Interviewer: This site on DivK, a polar-differentiation response regulator from Betaproteobacteria, mixes hydrophobic side chains with charged ones and exposed backbone. How does a binder cover the greasy parts while satisfying the polar groups?

The target: MGRRLLLVEDDERSRRLLVDVLGYYGFEVVSVGSGEEAIEVARRSLPDAALLDIQLPGISGFEVLAALRSMQGTDRLPILAVTASVMHEERARILEAGFDAYVPKPVNIRELTELLQRLLPESGPHDRG

The starting 77-residue minibinder: PPEYFNSKIGKSVLEFLKEPLKEAEKKLGPSDKEFRKKVREVREKFNSVDPKEVDLDMLQEGINLLYIYKKKVKKQQ

Designer: Its opening loop meets target Y24 and Y25, helix 1 runs past target R13, L17 and D20, and helix 3 reaches target K105 through R110. All structures and outcomes here are computed, not measured.

Interviewer: Does the first trial, E3->K + Y67->Q, outperform the starting design?

Designer: It is predicted to underperform badly. Reversing the loop's charge removes a salt bridge to target R110, while glutamine in helix 3 keeps tyrosine's contact with target P106 but not K105. Either loss could matter.

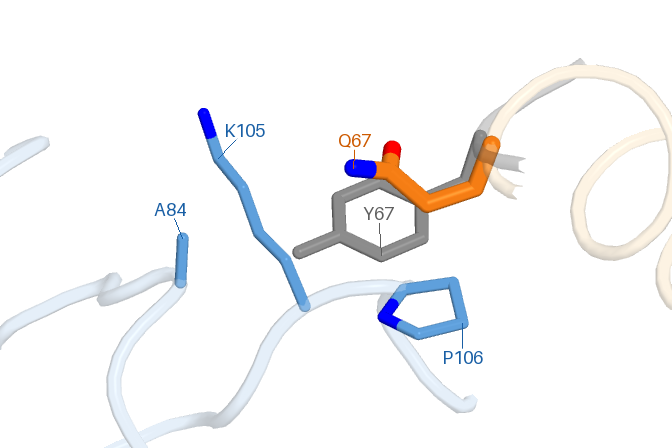
Y67->Q beside target K105 and P106, with the old side chain gray, the new one orange and target residues blue. Each close-up shows one of several predicted models, with close polar atoms joined by dashes; some don't hold up in repeat predictions, and the text doesn't count them.

Interviewer: Would I regret ordering D57->L + Q60->K?

Designer: Probably; predicted binding gets far worse. Helix 3 loses D57's salt bridge to target R110 and Q60's hydrogen bonds to the backbone of target V107 and I109. The binder sits differently, its new lysine pairing with target D20 near the like-charged R16.

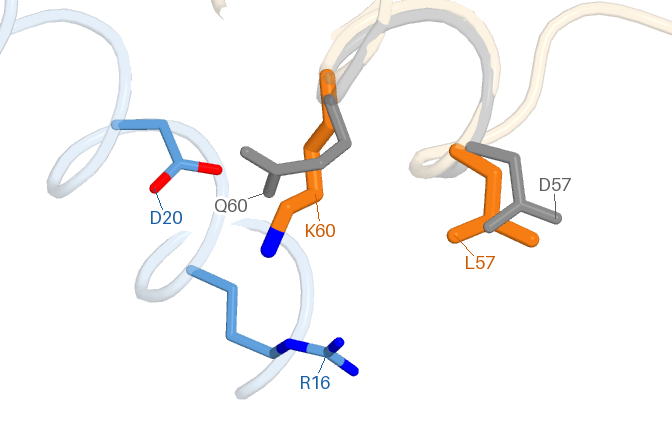
D57->L + Q60->K with target R16 and D20, the old binder overlaid on the new pose.

Interviewer: Is binding gained or reduced with V13->Y + L56->F?

Designer: Greatly reduced, in the prediction. Binder V13 only grazes target L17 and V21, and L56 rests against target I109 and R110. Aromatic rings may not fit, but the variant cannot be placed reliably enough to tell.

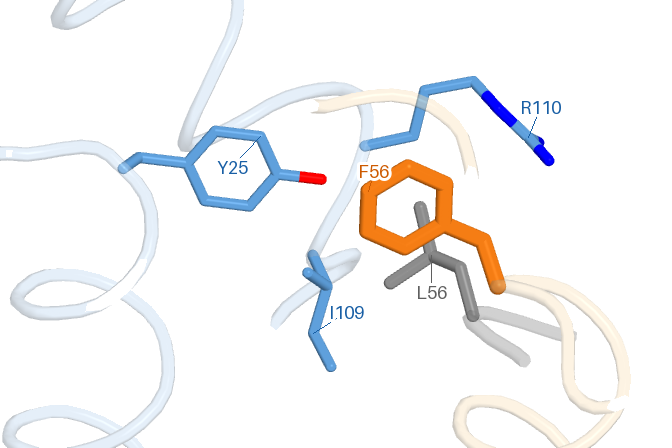
L56->F with target Y25, I109 and R110.

Interviewer: Tell me what P2->F + I63->Y does to affinity.

Designer: It lowers predicted affinity. The loop loses P2's contacts with target Y24 and Y25, including a backbone hydrogen bond. In helix 3, tyrosine lies against target P106 and V107, whereas isoleucine covers L17 and I109.

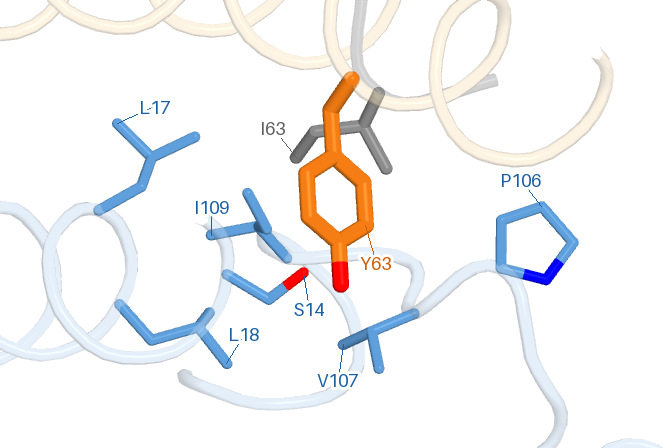
I63->Y among target L17, P106, V107 and I109.

Interviewer: Does D57->F + Y67->M bind more tightly than the best design so far?

Designer: No, far less tightly, as modelled. The bridge to target R110 disappears, and position 67 leaves target K105 and P106 for Y24. The altered pose suggests that one or both original residues help orient helix 3.

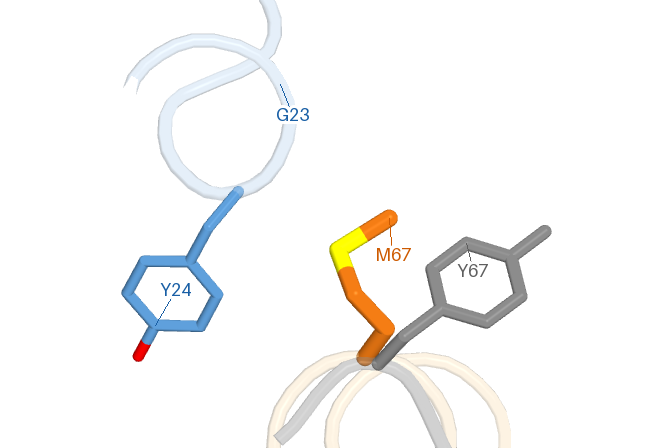
Y67->M near target G23 and Y24, the old binder overlaid on the new pose.

Interviewer: What's the binding outcome of L56->Y + K70->L?

Designer: A large predicted reduction. Tyrosine still contacts target I109 and R110 and adds a hydrogen bond to Y25. However, binder P2 leaves that Y25, D57 loses its salt bridge, and helix 3 gives up K70's faint contact with target D11. The larger ring may displace its neighbours.

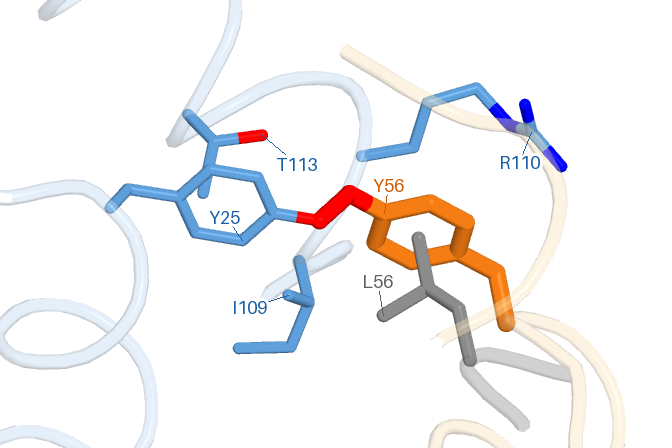
L56->Y beside target Y25, I109 and R110.

Interviewer: Is it correct to say that P1->G + F16->W outperforms the starting design?

Designer: Correct, according to the prediction. Tryptophan in helix 1 keeps phenylalanine's contacts with target R13 and L17 and adds R16; its broad ring plausibly suits those long arginines. Binder L17 now meets target L17, and binder E23 pairs with target R13. Glycine lets go of target Y25, and P2's packing and D57's bridge also disappear. Both substitutions carry forward.

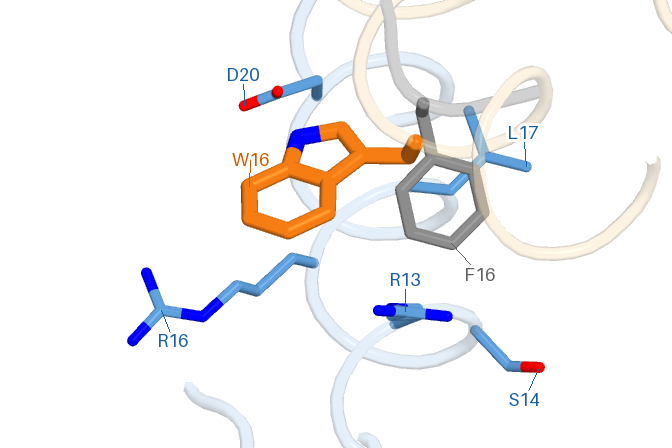
F16->W beside target R13, R16 and L17.

Interviewer: Is adding L17->F + N64->L something I'd regret?

Designer: Probably; computed binding falls sharply. Binder position 17 still touches target L17, and position 64 in helix 3 still just brushes target P106, which explains little. Elsewhere, E23 loses its bridge to target R13, so helix 1 may shift.

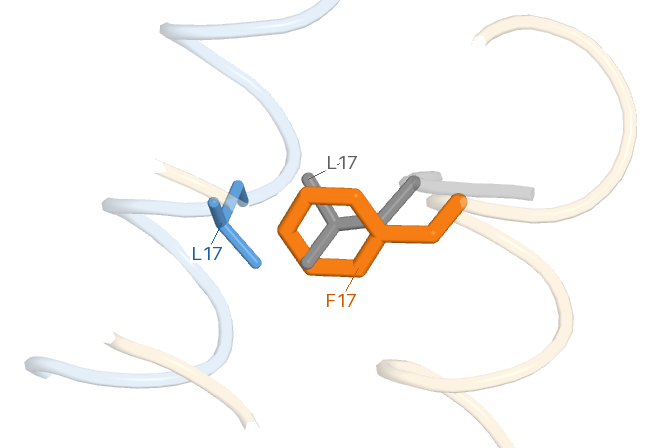
Binder L17->F beside target L17.

Interviewer: Do we gain or lose binding with V13->L + E23->K?

Designer: A loss is predicted. Leucine reaches target V21, but lysine cannot replace glutamate opposite the positive target R13. Binder E3 also loses its bridge to target R110. The extra packing apparently fails to compensate.

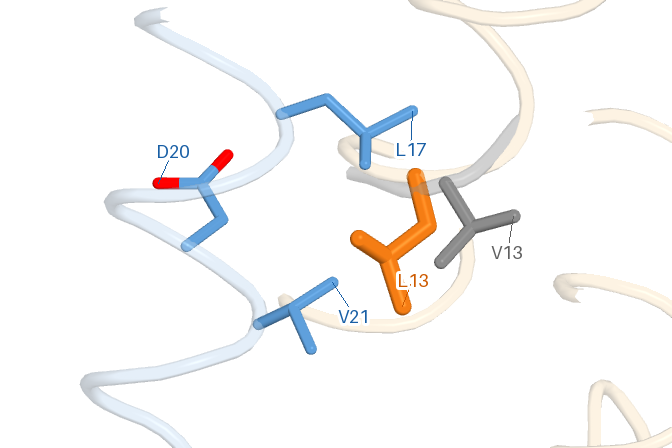
V13->L near target L17, D20 and V21.

Interviewer: What does N6->L + P20->D do to affinity?

Designer: It lowers expected affinity greatly. Aspartate in helix 1 adds a salt bridge to target R13, but position 6 leaves target Y24, and binder Y4 and F5 lose contacts with the target's tyrosine pair. Loosening that loop may outweigh the new bridge.

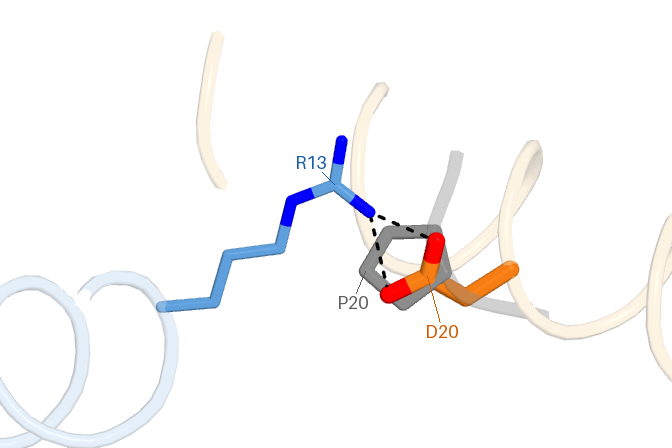
P20->D beside target R13.

Interviewer: Does E3->D + P20->E bind more tightly than the best design so far?

Designer: No, predicted binding is much weaker. Glutamate also bridges to target R13, but the shorter acid at position 3 misses target R110, and binder F5, S12 and L17 lose packing. Both acids at position 20 come with loop substitutions, so neither can be blamed alone.

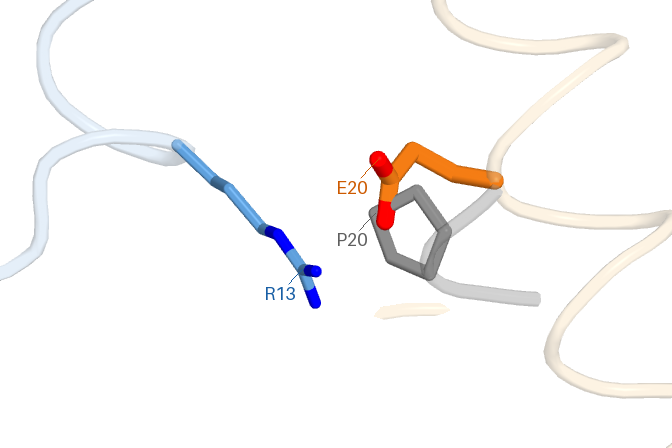
P20->E beside target R13.

Interviewer: What's the outcome of F5->I + L59->I?

Designer: A reduction in modelled binding. In the loop, isoleucine touches only target Y24, where phenylalanine spans Y25 too. In helix 3, position 59 loses target L17, V21 and I109. Leucine and isoleucine are equal in size, so branching may matter.

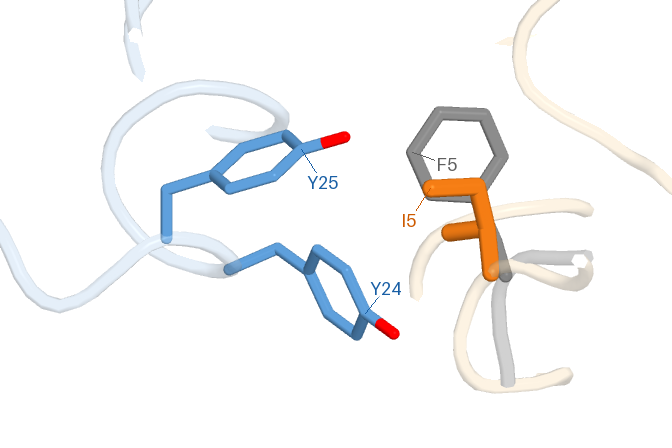
F5->I with target Y24 and Y25.

Interviewer: Does S12->I + Q60->W outperform the best design so far?

Designer: No, it is predicted to do far worse. Serine in helix 1 hydrogen-bonds to target D20, and glutamine to the backbone of target V107 and I109. Neither replacement offers the same donor and acceptor chemistry, though no dependable structure emerges to confirm that explanation.

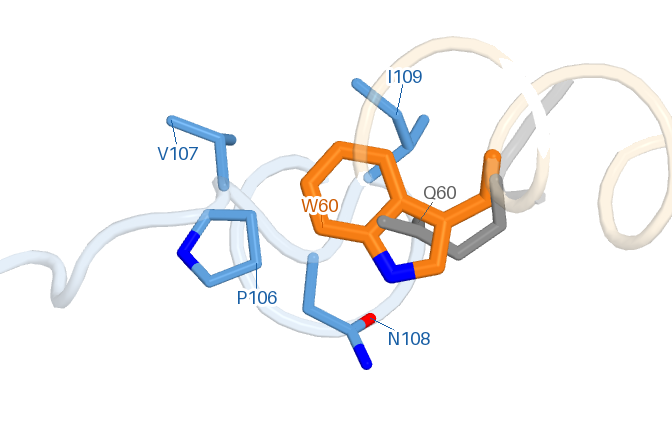
Q60->W with target V107, N108 and I109, the variant overlaid on the earlier design's pose.

Interviewer: Is binding gained or reduced with I9->F + P20->S?

Designer: Gained, by prediction. Phenylalanine in helix 1 keeps isoleucine's contacts with target D20 and Y24 and adds V21, while serine replaces proline's packing against target R13 with a hydrogen bond. D57's bridge returns, although S12's hydrogen bond goes. Fuller hydrophobic coverage and removing a helical proline could both help. Both substitutions are kept.

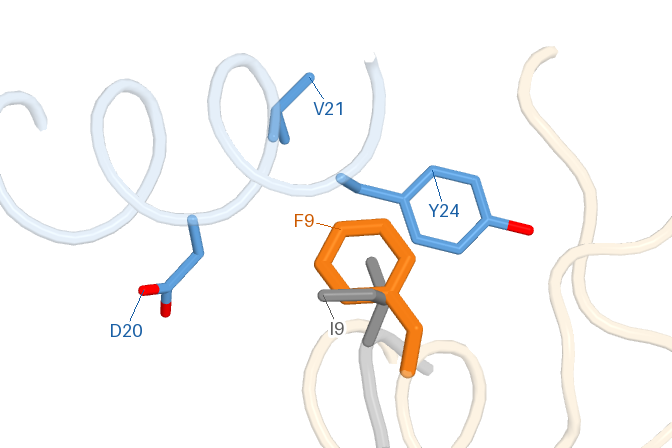
I9->F beside target D20, V21 and Y24.

Interviewer: Tell me what adding K27->E + I63->Y does to affinity.

Designer: It lowers computed affinity. Position 27 in helix 1 makes no lasting contact either way. Tyrosine keeps target L17 and adds S14, P106 and V107 but loses I109, and binder K70 loses a hydrogen bond to target S14. As in the earlier I63->Y trial, the ring may fit less well.

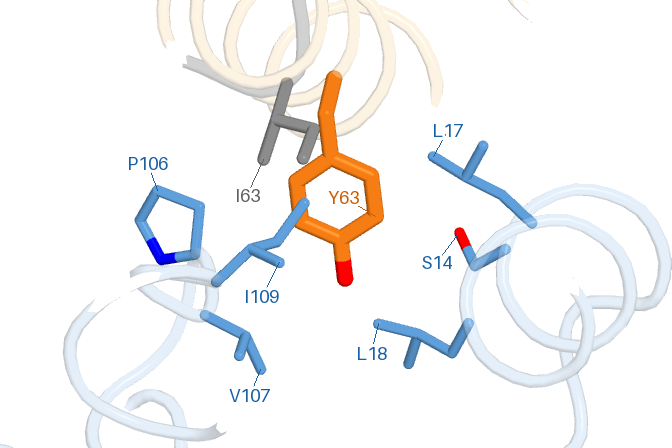
I63->Y among target S14, L17, P106, V107 and I109.

Interviewer: What's the binding outcome of E19->R + I63->L?

Designer: A predicted reduction. Leucine retains target L17 and I109 and adds S14 and V107. But arginine in helix 1 forfeits E19's salt bridge to target R13, and binder W16 and S20 lose their hydrogen bonds to it. Charge reversal is a plausible cause, though it isn't tested alone.

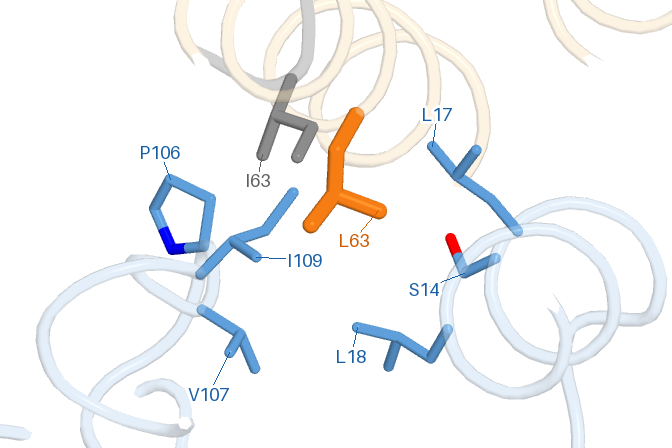
I63->L among target S14, L17, V107 and I109.

Interviewer: Which design comes out best overall?

Designer: The predictions favor P1->G + I9->F + F16->W + P20->S, whose interface is modelled with confidence: GPEYFNSKFGKSVLEWLKESLKEAEKKLGPSDKEFRKKVREVREKFNSVDPKEVDLDMLQEGINLLYIYKKKVKKQQ

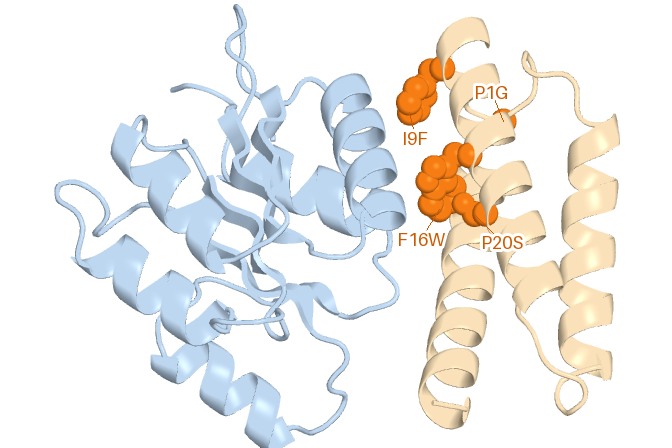
The final complex, with the target pale blue, the binder pale orange and side chains that differ from the start as orange spheres.

Interviewer: So what does this target want from a binder?

Designer: The substitutions come in pairs, so individual preferences are inferences. On helix 1, the predictions favor aromatics: F9 against target V21 and Y24, and W16 across target R13 and L17. They also favor surrounding target R13 with acids at binder positions 19 and 23 and a small hydrogen-bonding residue at 20.

On helix 3, they favor aliphatic L56, L59 and I63 over the target's L17 and I109 patch, Q60's amide against the target backbone, and Y67's ring on target K105 and P106. Binder D57 and K70 complement the charges of target R110 and D11, while loop residues F5 and N6 hold target Y24.

They disfavor aromatics at binder positions 56, 60 and 63, positive charges at 19 and 23, and new contacts that come at the cost of these anchors.